Scientist: The target is a PAS domain-containing protein from Geobacillus, possibly just one domain of it.

Its sequence is: MVPDLKHINRFPMNNQHMLQHECVYKIALDHLYDGVFITDNECKILYVNEAYTKMSGLKYEDVVGHYVDDLESKGIFKNSTSPHVRRENKIISSIGKAKDGVEMLITGKPIYDENNELIYVVVNQRDISDLEIMRQKLIVTENKMAVVVPSRILCNVR

The starting design is a 91-residue minibinder: MSIADAALEAINNSPGIKIRSLRDSDDEWRVTVYTDDPEAFQRLYDDIIALQIEYFSDEDDEDNPFSQGFFSPEIDANGNLVLTIIFERRR

The predicted pose of the binder on its target:
């Protein structure tokens, strides 16, 4: 007999089902190589993943619940991307450094509700040192035939 | 040569890329470019990243008149690929 989809849909959405989905999302975010940083519309930090805490050297509890502007005035943050996402009201990228000096592509995206009001800013931080090391090796090895390796991760132009 | 000069050189050496606007103020240098050529867009995008790595590698370089760079890829209503490049001046 063909699998009965009614059995799959027979379980009502309950707190256990929602908690299982939430755990999967947290597990996925914490196993990303990219740092993740989420604020509300006032740049109050709501969430950072494990990769972010490793890259920044900051603890989750020392970041979450704080405003980006306050952390900047204390010298903990410098040149943060999320205030510029709010100001420009569009996707904004910048280049920054992790705690160990590794080059990072930092991209912030505004998230809007159904009334086009900003509700979140989602920021990802990606280590691009491996791509830059590869590009430099190609340039040094074959100077006349140097090739800049395009990064699909750095730009989605379609 | 400043990063703004280098960025303009990269844009001018990119066939098919056109400048939509350029603004230079006390606070920032800003250019918006557009193209319908995705390969030209990707090359410029990668060049702008490489320039920022080169020019901002030393955060304490007080001779650099710019403190940071931002950039924003978009698609406009006509389907053109648009890149806004912003260099903030030191305060």
């Amino acid at each position: 007999m063909v699998p009965d989809l009614k059995h799959i849909n027979r379980f009502p959405m309950n707190n256990q089902h929602m908690l299982q989905h939430e755990c999967v999302y947290k597990i996925a975010l914490d196993h990303l190589y990219d740092g993740v940083f989420i604020t509300d519309n006032e740049c109050k930090i709501l969430y950072v993943n494990e990769a972010y805490t490793k890259m920044s050297g900051l603890k989750y509890e020392d970041v979450v619940g704080h405003y980006v502007d306050d952390l900047e005035s204390k010298g903990i943050f410098k040149n943060s991307t999320s205030p510029h996402v709010r100001r420009e009201n569009k996707i904004i990228s910048s280049i920054g450094k992790a705690k160990d000096g590794v080059e990072m592509l930092i991209t912030g995206k505004p998230i809007y509700d159904e009334n086009n009001e900003l509700i979140y800013v989602v920021v990802n931080q990606r280590d691009i040192s491996d791509l830059e090391i590869m590009r430099q090796k190609l340039i040094v090895t074959e100077n006349k035939m140097a090739v800049v390796v395009p990064s699909r991760i750095l730009c989605n132009v379609r | 040569m400043s990063i703004a000069d280098a960025a303009l050189e990269a844009i001018n050496n990119s066939p098919g890329i056109k400048i939509r606007s350029l603004r230079d103020s006390d606070d920032e240098w800003r250019v918006t470019v557009y193209t319908d050529d995705p390969e030209a867009f990707q090359r410029l995008y990668d060049d702008i990243i490489a320039l920022q790595i080169e020019y901002f590698s030393d955060e304490d370089d007080e001779d650099n008149p710019f403190s940071q760079g931002f950039f924003s890829p978009e698609i406009d209503a006509n389907g053109n690929l648009v890149l806004t490049i912003i260099f903030e001046r030191r305060r």

What is the site like?

Colleague: It spans a strand and nearby loops and helices, mixing hydrophobic and charged side chains. All structures and binding effects here are computed, with no experimental test.

Scientist: The first variant has I49L and A50H in the binder's second helix, and E74A in its third strand. What happens?

Colleague: Computed binding goes down sharply. H50 gains hydrogen bonds to target E132 and R135, but position 49 loses target L154, and alanine cannot keep E74's salt bridge to target K90.

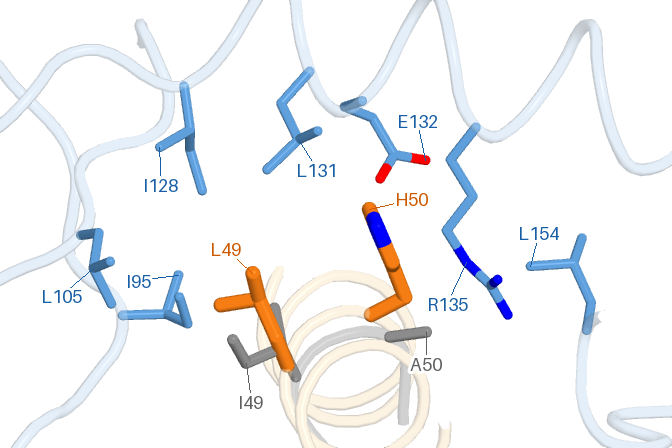
I49L and A50H near target I95, E132, R135 and L154, with old side chains gray, new ones orange and target residues blue. Throughout, dashed lines are the polar contacts of just the one model drawn; only those that persist from model to model count as bonds in the text.

Scientist: Back at the start, what about A50Q, E59K and S72Y?

Colleague: The modelled interface deteriorates greatly. Tyrosine lies against target K90 and I92 but loses serine's hydrogen bond to the target's I91 backbone. The binder shifts, breaking the salt bridge between its E88 and target R87.

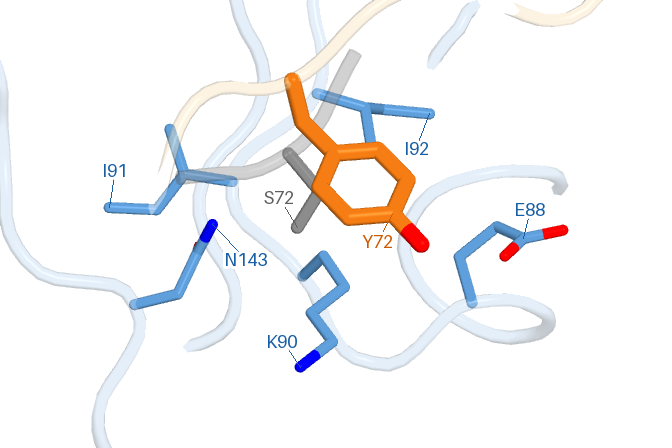
S72Y beside target K90, I91 and I92.

Scientist: And Q42N, F71L and L81R?

Colleague: Computed binding is about unchanged. In the third strand, L71 gives up the ring's packing against target S93, S94, I95 and L105. Its backbone hydrogen bond to S93 survives, which may explain the tolerance.

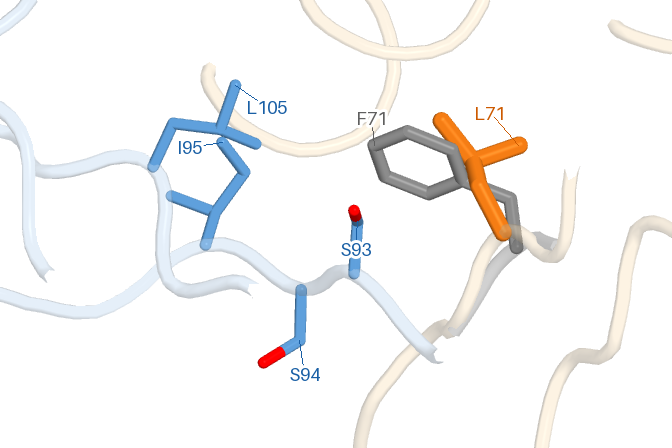
F71L with target S93, S94, I95 and L105.

Scientist: What does D46T do alone, in the second helix?

Colleague: It is computed to be unfavorable. Aspartate has no stable partner, whereas threonine meets target L131, M134 and R135 as the binder moves. Those added contacts don't explain the decline.

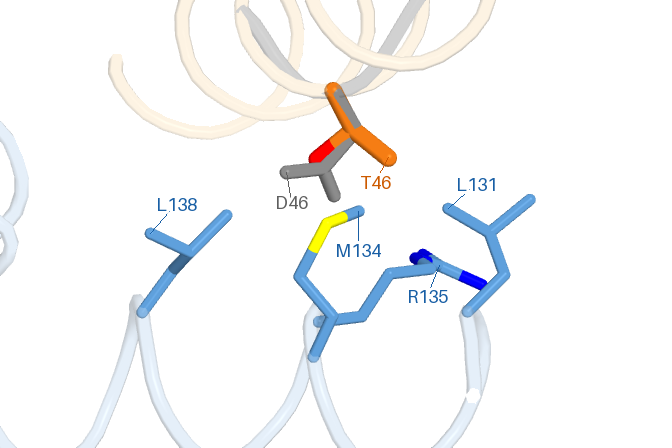
D46T near target L131, M134 and R135, with the old binder overlaid on the new pose.

Scientist: How about Y45F, I53V and S72D?

Colleague: Computed binding goes down steeply, and no reliable placement emerges. The replacements remove hydroxyls from Y45 and S72, which hydrogen-bond to the target backbone at L154 and I91 in the baseline. Either loss might matter, but neither is isolated.

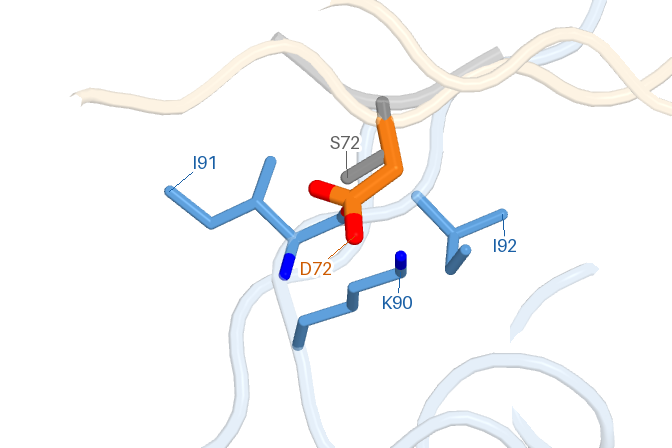
S72D near target K90, I91 and I92, with the variant overlaid on the earlier pose.

Scientist: What about the single helix replacement Q52R?

Colleague: The modelled interface deteriorates. Arginine keeps glutamine's contact with target I95 and adds hydrogen bonds to target S94 and the I95 backbone. The binder shifts, but the contacts offer no clear cause.

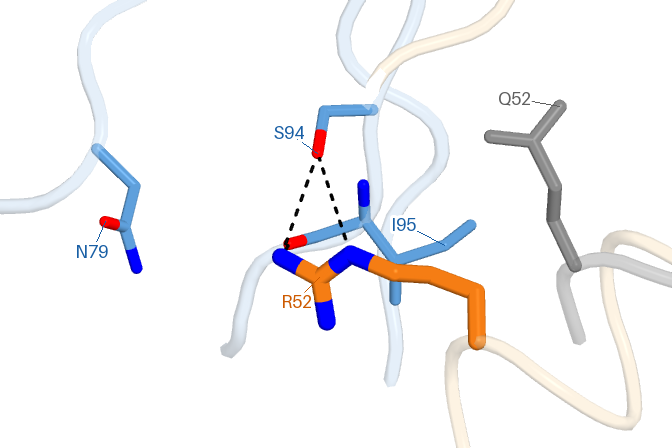
Q52R beside target N79, S94 and I95.

Scientist: And E28R, F56I and G69N together?

Colleague: They are computed to be strongly unfavorable, leaving the binder's position uncertain. In the baseline, E28 grazes target R87, G69 skims target S93 to I95, and F56 has no lasting target contact. Losing glycine's small size or flexibility is one possible cause.

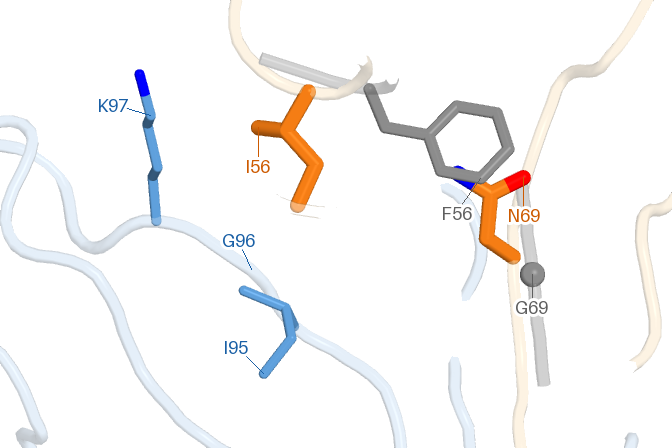
F56I and G69N near target I95, G96 and K97.

Scientist: What does F70L do in the third strand?

Colleague: Computed binding goes up, making this the baseline. Leucine keeps the packing against target H84 and I92 while releasing S94. The binder resettles, and its Q68 gains a hydrogen bond to target H84, suggesting that the smaller hydrophobic side chain allows a better fit.

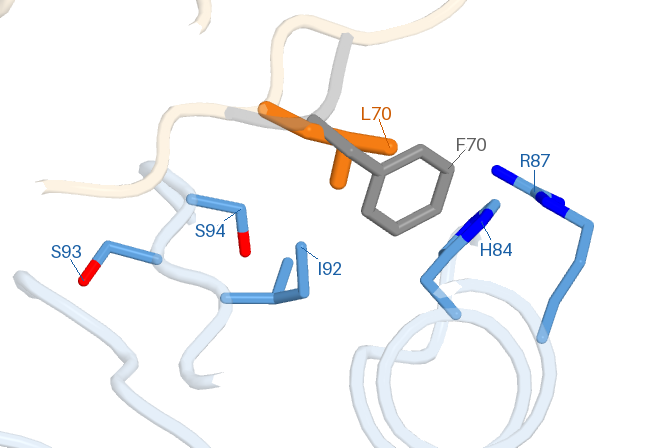
F70L among target H84, I92 and S94.

Scientist: With L70 in place, what about P15E, D46E and E88D?

Colleague: That variant is computed to be unfavorable. E46 reaches target R135, but binder position 88, in the fourth strand, loses its hydrogen bond to target H84 and salt bridge to target R87. Aspartate may be too short to make them.

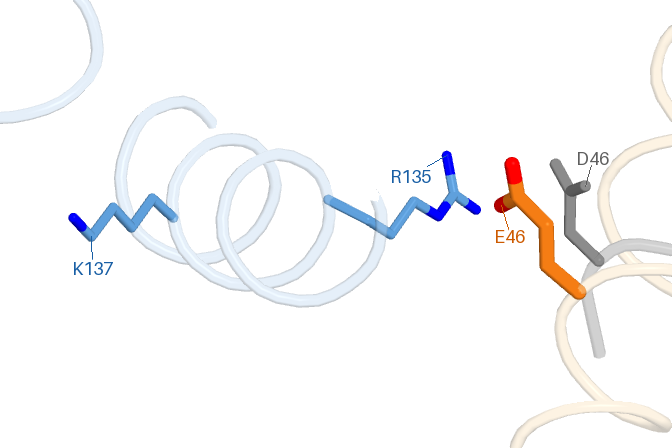
D46E near target R135 and K137.

Scientist: Suppose the replacements are E39R, E59R and D60R?

Colleague: Computed binding stays roughly level. The original acids touch the target faintly at most, and none of the arginines finds a consistent partner, which may be why reversing these charges matters little.

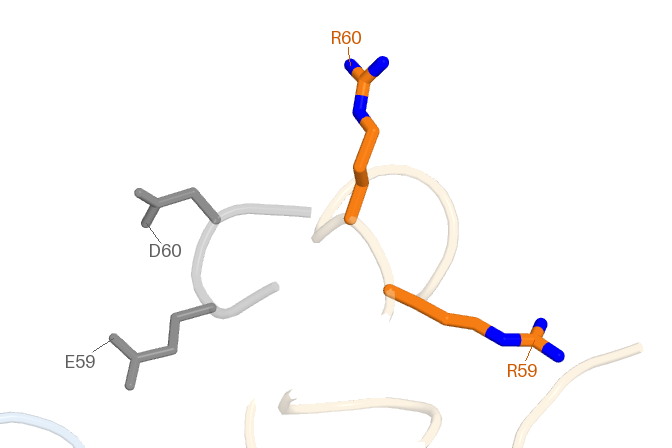
E59R and D60R, with the old binder overlaid on the new pose.

Scientist: What about R43K, E59T and E74K?

Colleague: Computed binding goes down. Positions 43 and 59 have little contact to lose, but E74's salt bridge to target K90 disappears. Replacing that acid with a positive charge is the likeliest cause, though it isn't tested alone.

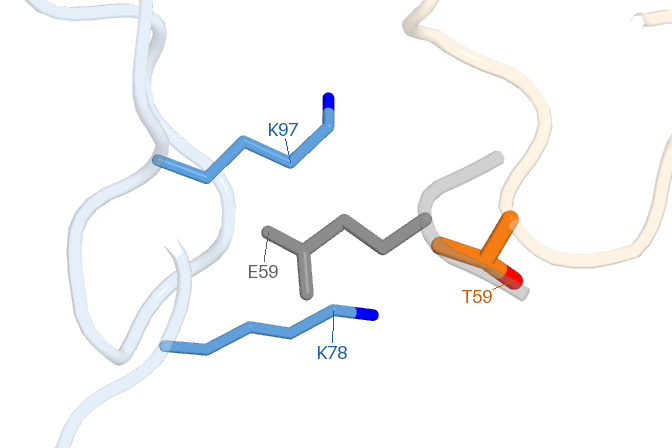
E59T near target K78 and K97.

Scientist: And I53R by itself, in the second helix?

Colleague: It is computed to be about neutral. Isoleucine rests against target E103, while arginine adds a salt bridge there and reaches target I95 and I128. The cost of restraining a long, charged side chain may offset those gains.

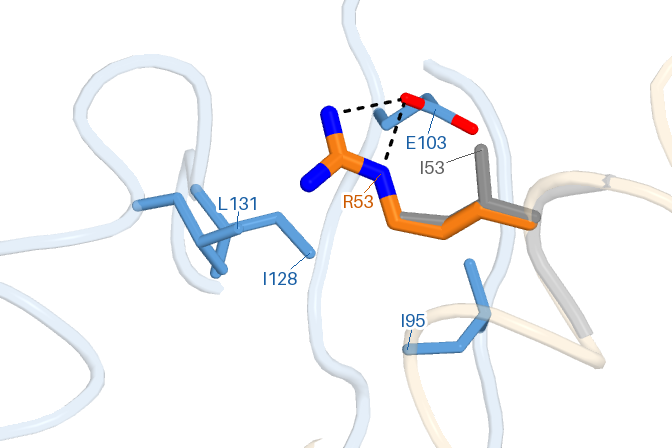
I53R near target I95, E103 and I128, with the old binder overlaid on the new pose.

Scientist: In the same helix, what do Q42E, R43N and D46F do?

Colleague: The modelled interface improves, and all three join F70L in the baseline. These positions previously lack stable target contacts. Now E42 meets target I139, F46 lies against target R135, and N43 brushes that arginine. Binder I49 also regains target I95. An aromatic ring can pair well with arginine, but the credit belongs to the group.

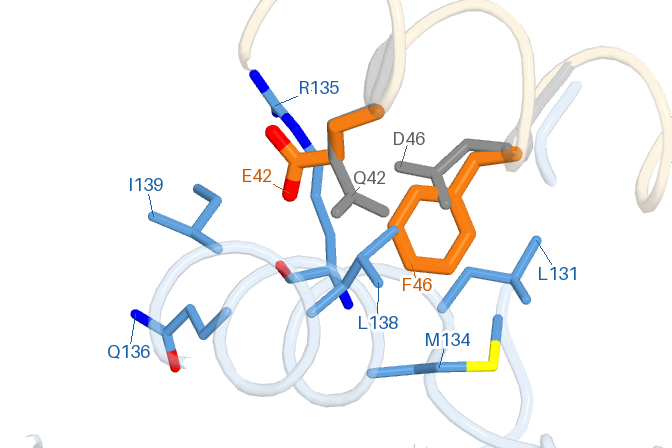
D46F and Q42E near target R135 and I139, with the old binder overlaid on the new pose.

Scientist: From there, how do N43D, G69Y and E74V fare?

Colleague: Computed binding goes down a long way. V74 loses the salt bridge to target K90, and bulky Y69 makes only glancing contact. Binder I49 and F71 both lose target I95, so the disturbance extends beyond the replaced residues.

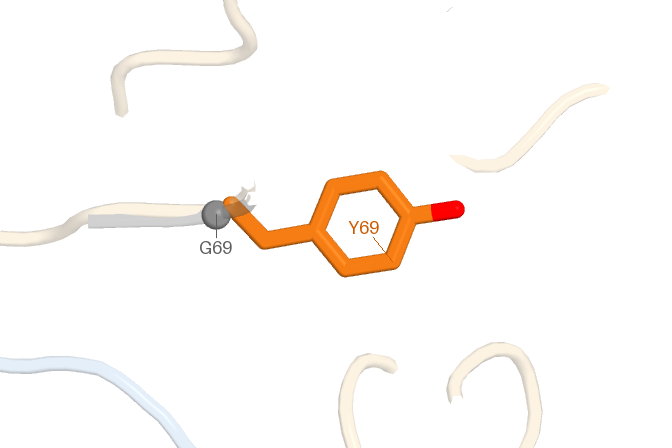
The binder's G69Y replacement in close-up.

Scientist: What about Q52M, I53R and S57R?

Colleague: The modelled interface is about as good as before. M52 adds packing against target S94, R53 forms a salt bridge with target E103, and position 57 keeps its backbone hydrogen bond to target K97. Binder F71 loses target S94 and I95, perhaps cancelling the gains.

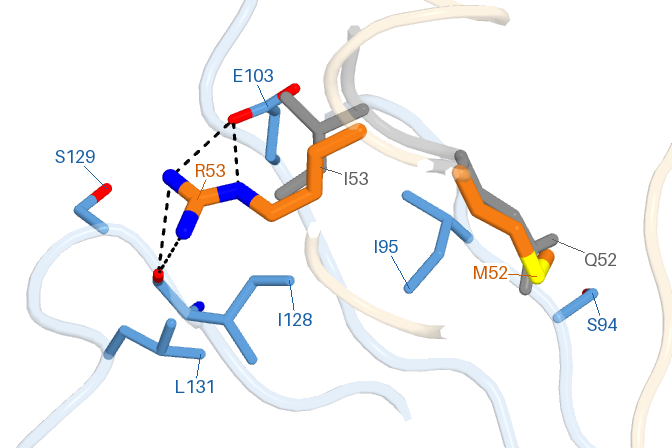
I53R and Q52M with target S94, I95, E103 and I128.

Scientist: And I53R alone on this baseline?

Colleague: Again, computed binding hardly moves. Arginine adds the salt bridge to target E103, contact with I128 and a hydrogen bond to the target's S129 backbone, with no evident net benefit. Isoleucine stays.

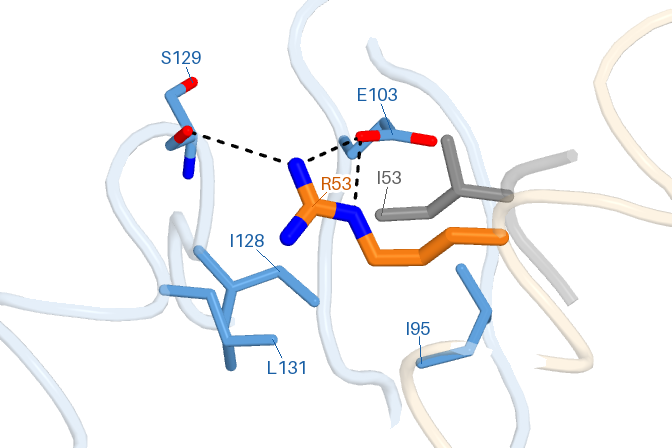
I53R beside target E103, I128 and S129.

Scientist: What happens with E42A, I53F and L70R?

Colleague: The modelled interface deteriorates severely. A42 loses target I139, although F53 broadens its packing. R70 still touches target H84 and I92 and forms a salt bridge with target E88, but sits near the positive target R87. Binder R30 loses its own bridge to that glutamate, so repulsion and competition may both contribute.

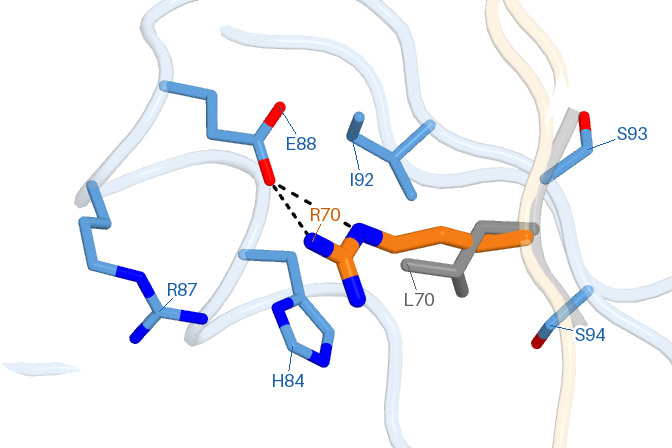
L70R among target H84, R87, E88 and I92.

Scientist: Which design is best overall?

Colleague: The one carrying Q42E, R43N, D46F and F70L, whose computed binding is far above the start's.

Its sequence is: MSIADAALEAINNSPGIKIRSLRDSDDEWRVTVYTDDPEAFENLYFDIIALQIEYFSDEDDEDNPFSQGLFSPEIDANGNLVLTIIFERRR

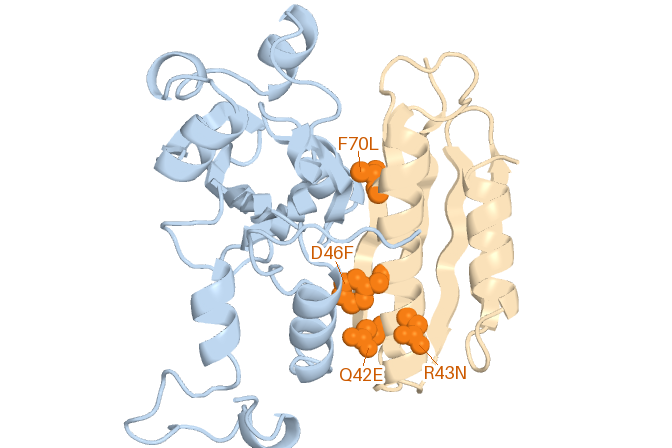
The final complex, with the target pale blue, the binder pale orange and side chains that differ from the start as orange spheres.

Scientist: So what does this target want from a binder?

Colleague: The predictions favor a third strand that hydrogen-bonds to the target backbone, through binder S72 to target I91 and through the backbone of position 71, which appears to accept phenylalanine or leucine, to target S93. At position 70, they prefer leucine to phenylalanine against target H84 and I92, the only gain isolated to one replacement.

Around that strand, they appear to favor glutamates at binder positions 74 and 88, reaching target K90 and R87. On the second helix, binder I49 and Q52 cover target I95, while E42 and F46, favored together with N43, meet target I139 and R135.

They argue against threonine at 46 and arginine at 52, and arginine at 53 brings no clear gain. With less certainty, because the replacements come in groups, they discourage removing the acid at 74, shortening it at 88, replacing the small G69 or S72, and putting a positive charge at 70.